# A minibinder against a DnaJ domain-containing protein from Artemisia annua

Target sequence: MSGFIDHYSFLGLPSSEKGFKVSKEELTKAYRSKALELHPDKSLDDPNAVEDFQQLQESYKILKNKQTREAFHKELMFVLRTFPTTGILYSYE

Starting binder sequence: MSAAERILRRAARRGRRRARRYFGVRDERSRIRVADGSLVLVLSADTFIFAFLRPRPDGTATAYVLLRQNGERRLLMSERVEVR

Backbone model:
């Protein structure tokens, strides 16, 4: 699987459009909290627990590093410009 | 069915699974609308999945899948694909 996911939302943080304001301290705190919640030991009956934990680790890695965080934000800005927030008046162009 | 539509339907299905698994989306019903280069999966009055293709200079494309939920947008996935 290649490309990006909304890494801020996956960490339980505000939507990616607000993610520019998330500090490194907030990021680390969110990761630690989510890691405790998603730890495979607490999800023994969930067949996807390992994959969820791996996705959590990848999202943190992307947002922690300046270069990959900036690359993610460039892709996100393209996506947000293409699909505006107004769902009631959405155009199918 | 065109190659683009086939790709978008697959991407939307994968994105729908992520929406259910990671973002608490309950999608008992859906309606699909397809437009040139995009696909909209209407799950409820305030929950939608959008899939679309971005052409790339090398002849491939990137498939994007967005979740719109209660006015918030989330990127569910993006994936480089060959349109064929």
């Amino acid at each position: 699987m290649s490309g990006f996911i909304d890494h801020y939302s996956f960490l339980g943080l505000p939507s990616s459009e607000k993610g520019f304001k998330v500090s490194k301290e907030e990021l680390t705190k969110a990761y630690r909290s989510k890691a405790l919640e998603l730890h495979p030991d607490k999800s023994l009956d969930d067949p996807n627990a390992v994959e969820d934990f791996q996705q959590l680790q990848e999202s943190y890695k992307i947002l922690k590093n300046k270069q990959t965080r900036e690359a993610f934000h460039k892709e996100l800005m393209f996506v947000l410009r293409t699909f505006p927030t107004t769902g009631i008046l959405y155009s199918y162009e | 069915m065109s190659a683009a539509e086939r790709i978008l339907r697959r991407a939307a299905r994968r994105g729908r699974r992520r929406a259910r698994r990671y973002f608490g989306v309950r999608d008992e019903r859906s309606r699909i609308r397809v437009a040139d280069g995009s696909l909209v999966l209407v799950l409820s009055a305030d929950t939608f999945i959008f899939a679309f293709l971005r052409p790339r200079p090398d002849g491939t494309a990137t498939a994007y899948v967005l979740l719109r939920q209660n006015g918030e947008r989330r990127l569910l996935m993006s994936e480089r694909v060959e349109v064929r």

The 84-residue binder sets a helix and a five-stranded sheet against the DnaJ domain-containing protein. Its helix meets target Ser9, Phe10, Asn48 and Asp52, while its sheet reaches from target Phe4 and Asp6 to the stretch between Glu75 and Tyr92.

All structures and binding outcomes here are computed predictions, with no experimental measurement behind them. Each candidate is made from, and compared with, the best design so far. Mutations are always in the binder, and target residues are labelled as such.

## The helix and strand 5

Candidate 1 combines p.Tyr22Trp and p.Leu76Val. On the helix, Tyr22 lies against target Phe10 and hydrogen-bonds to Asp52; on strand 5, Leu76 grazes target Ile5. Predicted binding is stronger, and both mutations are carried forward. Trp22 keeps those contacts and also reaches target Ile5 and Gln55, while Val76 remains peripheral. The larger ring probably covers more surface while still donating a hydrogen bond, though its effect is not isolated.

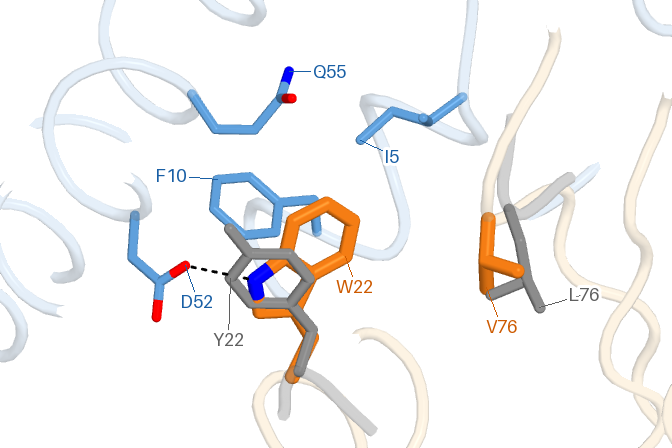
Mutations p.Tyr22Trp and p.Leu76Val near target Ile5, Phe10, Asp52 and Gln55, with old side chains gray, new ones orange and target residues blue. These views use one predicted model apiece and draw its polar contacts as dashes; a bond that most other predictions lack is treated as absent in the text.

Candidate 2 carries p.Phe23Glu, p.Arg73Leu and p.Leu75Val. Phe23 rests on target Ser9 and Phe10, and Arg73 hydrogen-bonds to the backbone of target Leu80 and Phe83. Leu75 contacts target Phe4, Ile5 and Leu76, pairing backbones with Asp6. The predicted effect is strongly negative. No reliable binding arrangement emerges, plausibly because aromatic contact, hydrogen bonding and hydrophobic reach are reduced together.

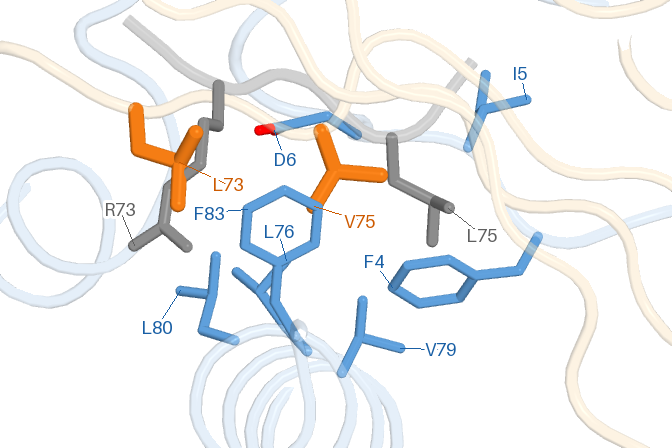
Mutations p.Leu75Val and p.Arg73Leu with target Phe4, Asp6, Leu80 and Phe83.

Candidate 3 pairs p.Arg18His, at a helix residue brushing target Ile5 and Gln55, with p.Leu75Ile, beside target Phe4, Ile5 and Leu76. The modelled interface deteriorates. His18 has no stable partner, Ile75 keeps the backbone pairing but trades target Ile5 for Val79, and binder Arg54 loses its salt bridge to target Glu75. Side-chain shape may matter at 75, although the histidine could also be responsible.

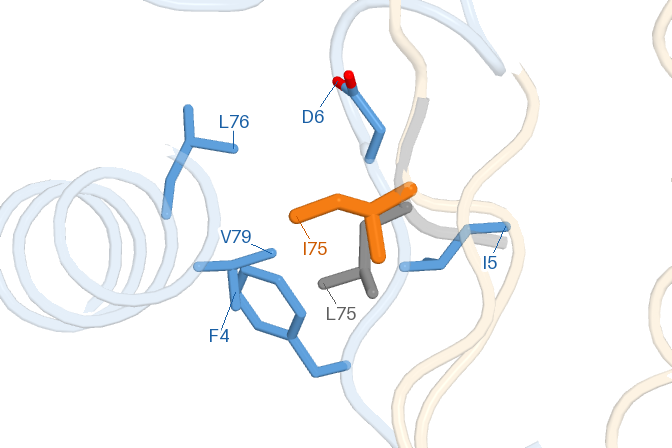
Mutation p.Leu75Ile with target Phe4, Ile5, Leu76 and Val79.

## The sheet around target Phe83

Candidate 4 introduces p.Leu66Tyr and p.Arg73Gln. Leu66, on strand 4, touches target Val79 and Phe83, while Arg73 bonds to the backbone of target Leu80 and Phe83. It is predicted to bind worse, and its placement is uncertain. Tyrosine may crowd the hydrophobic patch, or glutamine may be too short to replace arginine.

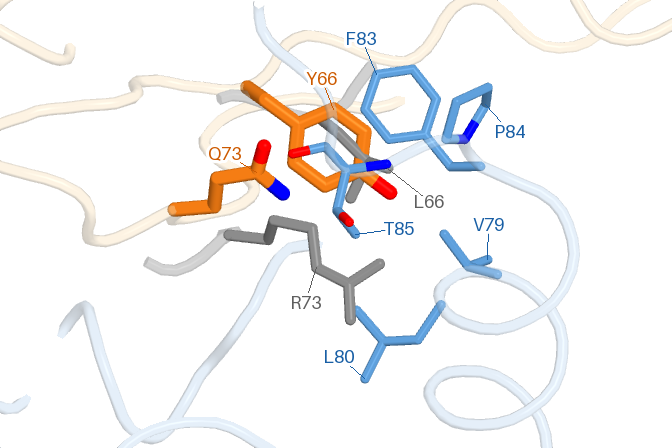
Mutations p.Arg73Gln and p.Leu66Tyr with target Val79, Leu80 and Phe83.

In candidate 5, p.Val42Gln changes a strand 2 residue with no lasting target contact, and p.Phe52Tyr changes a strand 3 ring lying against target Val79 and Phe83. The modelled interface improves, so both are kept. The binder shifts: Tyr52 contacts target Phe83 and Pro84, Gln42 grazes Tyr92, and binder Arg54 hydrogen-bonds to target Thr82. Binder Arg54 and Tyr64 both lose their bonds to target Glu75. The new seating may explain the gain, but neither mutation can be credited alone.

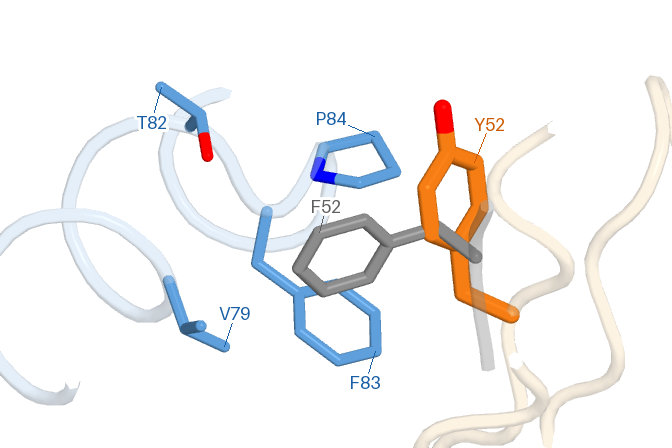
Mutation p.Phe52Tyr with target Val79, Thr82, Phe83 and Pro84.

Candidate 6 tests p.Tyr64Phe and p.Arg73Tyr. Tyr64, on strand 4, touches target Val79, and Arg73 now bonds to the backbone of target Leu80. Predicted binding is weaker. In a shifted pose, Phe64 retains target Val79 and Tyr73 leans on Phe83 without a backbone bond. New contacts with target Ile88 and Tyr92 apparently fail to make up for the lost hydrogen bonding.

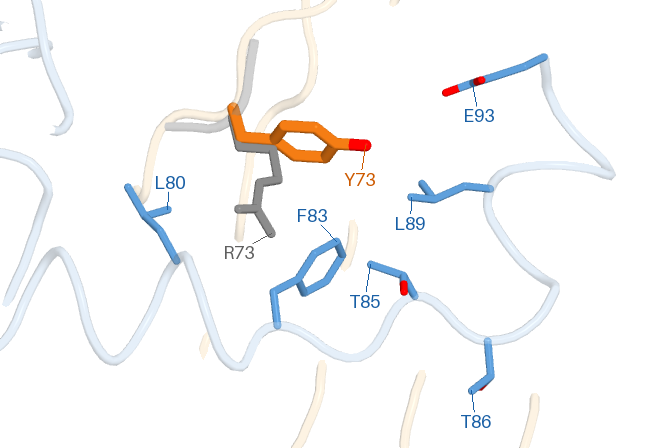
Mutation p.Arg73Tyr with target Leu80, Phe83 and Thr85.

## Around target Ile5 and Phe10

Candidate 7 joins p.Trp22Arg to the reversion p.Val76Leu. Trp22 spans target Ile5, Phe10, Asp52 and Gln55, whereas Val76 only skims Ile5. It is predicted to bind much worse, with no dependable placement. The starting design accommodates Leu76, so suspicion falls on losing the ring at 22, even though arginine could in principle pair with target Asp52.

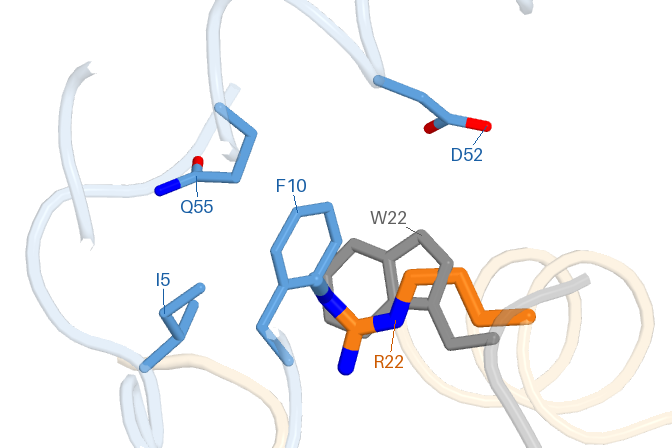
Mutation p.Trp22Arg with target Ile5, Phe10, Asp52 and Gln55.

Candidate 8 makes p.Arg33Lys, where strand 1 meets target Tyr90, and p.Val76Arg, at the margin of target Ile5. The modelled interface deteriorates sharply, and the binder's position becomes uncertain. Lysine lacks arginine's flat group for lying against a ring, and a long charged residue may fit poorly at 76; either could contribute.

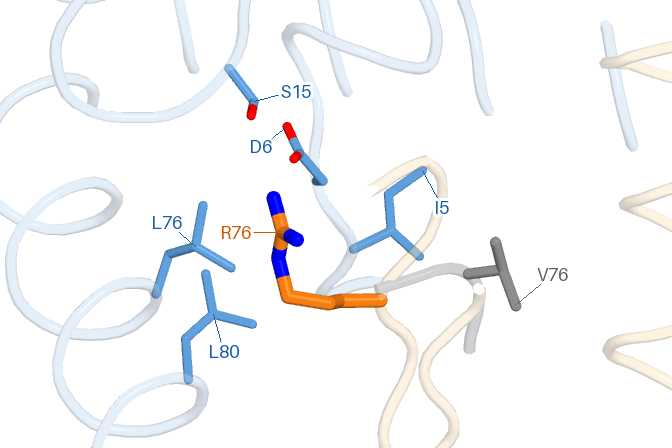
Mutation p.Val76Arg, laid onto the earlier design's pose, with target Ile5, Asp6 and Leu80.

Candidate 9 has p.Phe23Tyr, against target Ser9 and Phe10, and p.Leu75Ser, against target Phe4, Ile5 and Leu76. Predicted binding is far weaker. Tyr23 adds a hydrogen bond to the backbone of target Phe10. Ser75 adds one to the backbone of target Phe4 and stays paired with Asp6, but loses target Leu76. The extra bonds may be poor compensation for removing leucine's hydrophobic bulk.

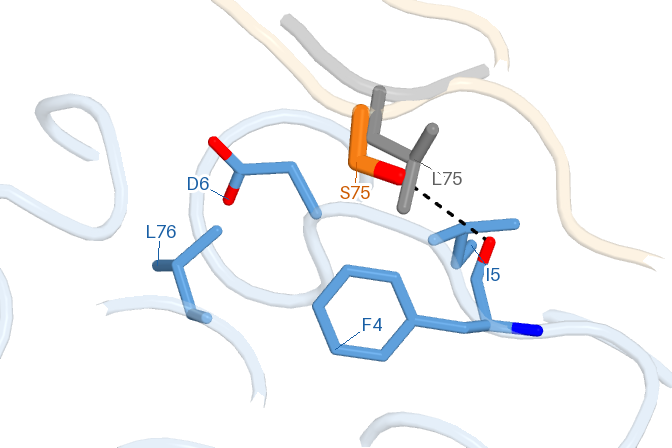
Mutation p.Leu75Ser with target Phe4, Ile5, Asp6 and Leu76.

## Across the sheet

Candidate 10 brings together p.Gln42Trp, p.Phe50Pro and p.Leu75Tyr. Gln42 brushes target Tyr92, Phe50 on strand 3 rests on target Thr85, and Leu75 sits by target Phe4, Ile5 and Leu76. The predicted effect is heavily negative, leaving no trustworthy complex. Proline lacks the backbone NH used in strand pairing and may distort the sheet, while either new ring could cause crowding.

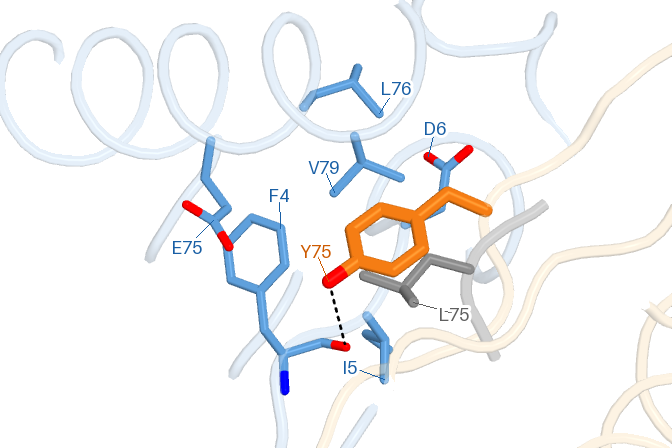
Mutation p.Leu75Tyr with target Phe4, Ile5, Asp6 and Leu76.

Candidate 11 applies p.Phe50Asn at the contact with target Thr85 and p.Val76Ile at the light contact with target Ile5. It is predicted to bind worse. Ile76 behaves much like valine, but Asn50 leaves target Thr85 and just reaches Gly87. Hydrogen bonds from binder Arg21 to target Asn48 and binder Arg54 to target Thr82 also disappear. Asparagine may be too short for this spot.

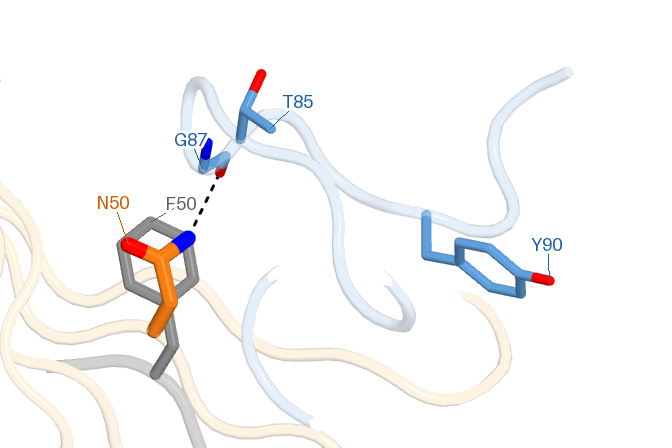
Mutation p.Phe50Asn with target Thr85, Gly87 and Tyr90.

Candidate 12 consists of p.Arg31His and p.Leu66Pro. Arg31, on strand 1, lies along target Tyr92 and Glu93, and Leu66 meets target Leu80 and Phe83. Predicted binding is much weaker, and no convincing pose is found. A proline within strand 4 plausibly disrupts the sheet, though shortening residue 31 may also cost contact.

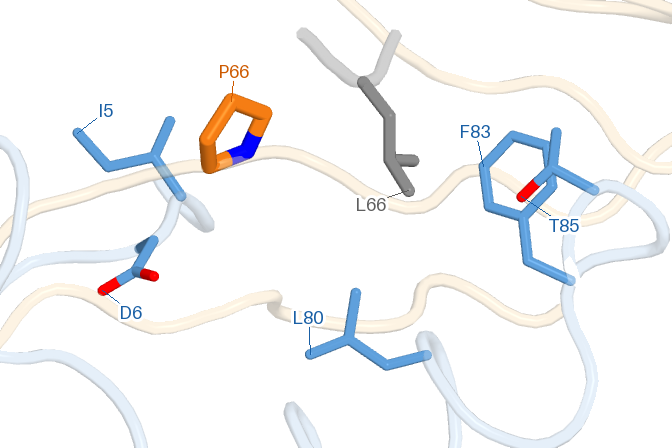
Mutation p.Leu66Pro, laid onto the earlier design's pose, with target Leu80, Phe83 and Thr85.

## The helix and strand 3

Candidate 13 replaces two rings through p.Trp22Ile and p.Tyr52Ala. Trp22 covers target Ile5, Phe10, Asp52 and Gln55, and Tyr52 touches target Phe83 and Pro84. The predicted effect is negative. As the binder moves, Ile22 gains target Leu38 but loses Ile5, Gln55 and the hydrogen bond to Asp52; Ala52 keeps only target Phe83. The helix exchanges salt bridges, which apparently cannot offset the smaller side chains.

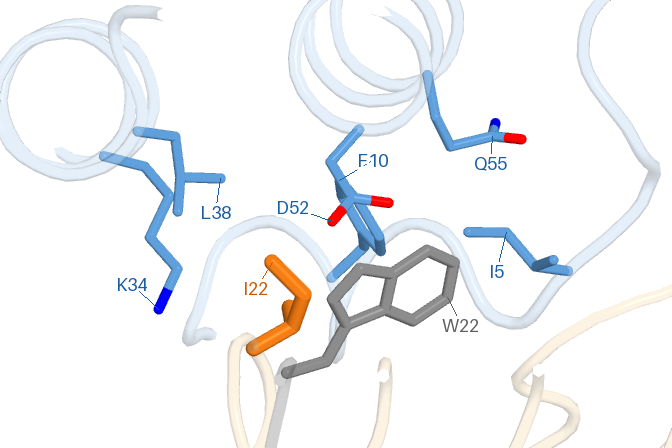
Mutation p.Trp22Ile with target Ile5, Phe10, Leu38, Asp52 and Gln55.

Candidate 14 combines p.Phe23Tyr, p.Phe50Glu and p.Arg68Asn. Phe23 contacts target Ser9 and Phe10, Phe50 contacts target Thr85, and Arg68 on strand 4 has no consistent partner. It is predicted to bind better, and all three are carried forward. The pose shifts, with Tyr23 hydrogen-bonding to the backbone of target Phe10, Glu50 bonding to and resting against target Thr85, and Asn68 grazing that threonine. Adding polar bonds while preserving contact is a plausible explanation, though the contributions are not separated. Tyr23 also appears in candidate 9, which points to Ser75 as the liability there.

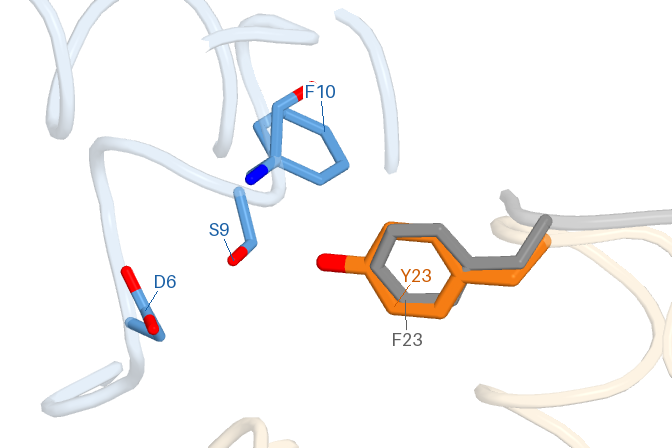
Mutation p.Phe23Tyr with target Asp6, Ser9 and Phe10.

## The target loop from Phe83 to Thr85

Candidate 15 carries p.Ser38Ile, p.Tyr64Phe and p.Arg73Tyr. Ser38, on strand 2, makes no regular contact, while Tyr64 touches target Phe4, Val79 and Phe83. Arg73 now lies against target Pro84 and hydrogen-bonds to Thr85 and the Phe83 backbone. The modelled interface deteriorates severely, with no well-defined docking. Removing arginine's hold on the loop is one likely cause.

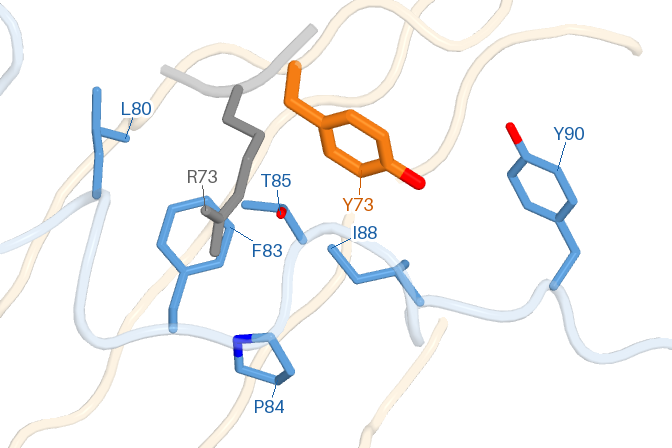
Mutation p.Arg73Tyr with target Phe83, Pro84 and Thr85.

Candidate 16 uses p.Ala35Val, p.Ser38Ile and p.Arg73Tyr. Ala35, on strand 1, and Ser38 have no steady partners, while Arg73 holds target Phe83 to Thr85. Predicted binding is weaker. Val35 stays clear, Ile38 reaches target Pro84, and Tyr73 touches target Phe83 and Thr85 without hydrogen-bonding to them. Binder Glu50 also loses its bond to target Thr85. The milder decline than in candidate 15 suggests that keeping Tyr64 helps, although Val35 differs too.

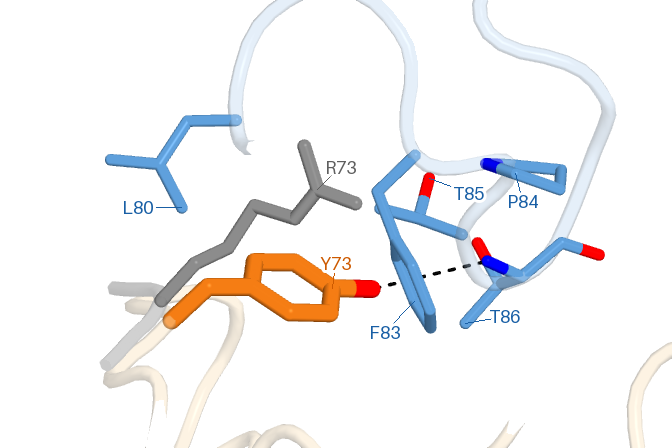
Mutation p.Arg73Tyr with target Leu80, Phe83, Pro84 and Thr85.

Candidate 17 couples p.Leu66Asn, at a faint contact with target Leu80, to p.Arg73Leu, at the bonds to target Phe83 and Thr85. It is predicted to bind far worse. The binder repositions, Asn66 finds no stable contact, and Leu73 merely brushes target Asp6 and Leu80. Binder Glu50's bond to target Thr85 goes as well. Leucine's side chain cannot hydrogen-bond, which probably helps release the loop.

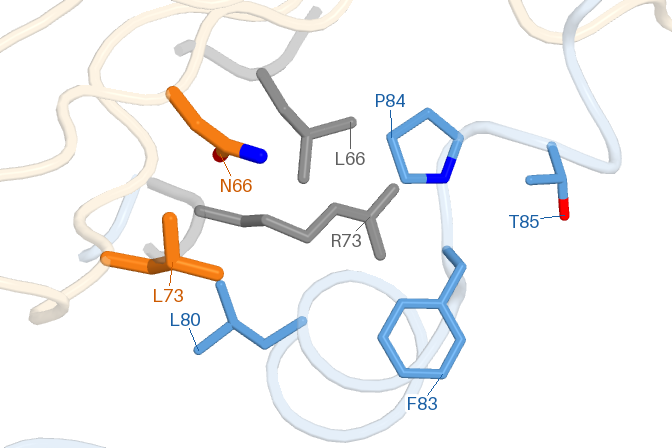
Mutations p.Arg73Leu and p.Leu66Asn with target Leu80, Phe83, Pro84 and Thr85.

Candidate 18 repeats p.Tyr64Phe and p.Arg73Tyr in the current background, where Tyr64 meets target Phe4, Val79 and Phe83 and Arg73 bonds to the target loop. The predicted effect is strongly negative, and the pose is unreliable. Ile38 is therefore not needed for a decline like that of candidate 15. The pair costs more than in candidate 6, perhaps because both original residues now engage more of the target.

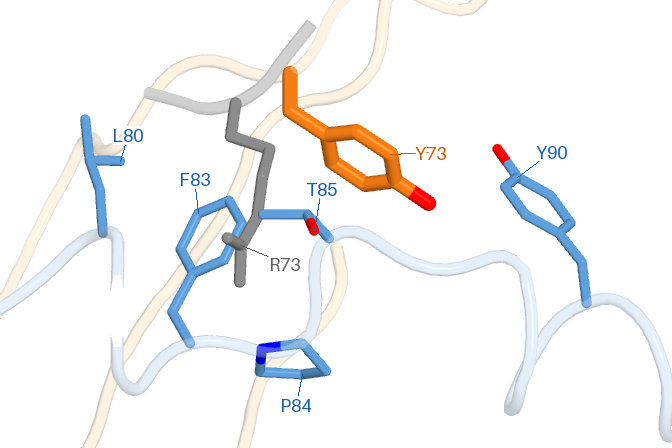
Mutation p.Arg73Tyr with target Phe83, Pro84, Thr85 and Tyr90.

## The complex as a whole

Candidate 14 is the best design overall, with a confidently modelled interface and far stronger predicted binding than the start. It carries p.Tyr22Trp, p.Phe23Tyr, p.Val42Gln, p.Phe50Glu, p.Phe52Tyr, p.Arg68Asn and p.Leu76Val.

Final binder sequence: MSAAERILRRAARRGRRRARRWYGVRDERSRIRVADGSLVLQLSADTFIEAYLRPRPDGTATAYVLLNQNGERRLVMSERVEVR

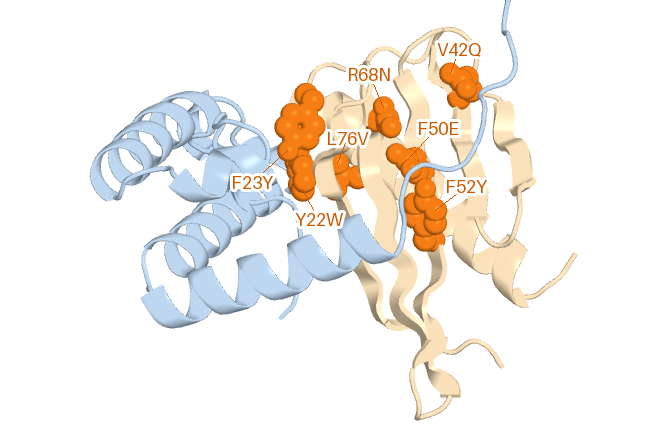
The whole final complex, with the target pale blue, the binder pale orange and side chains that differ from the start as orange spheres.

On the binder's helix, the predictions favor aromatic residues that also donate hydrogen bonds: Trp22 between target Phe10 and Asp52, and Tyr23 at the Phe10 backbone. Binder Arg18 and Arg21 complement target Glu51 and Asp52 with positive charge.

On the sheet, they favor Leu75 against target Phe4, Ile5 and Leu76, with its backbone paired to Asp6, and tyrosines at 52 and 64 around target Phe83. The target loop at Phe83 to Thr85 appears to suit long side chains that can hydrogen-bond, supplied by binder Arg73 and Glu50.

The predictions disfavor prolines within strands, loss of the ring at 22, and every replacement tried at binder Leu66, Arg73 and Leu75. Because mutations always come in groups, these preferences are inferences, best supported where the pattern recurs, as at 73 and 75.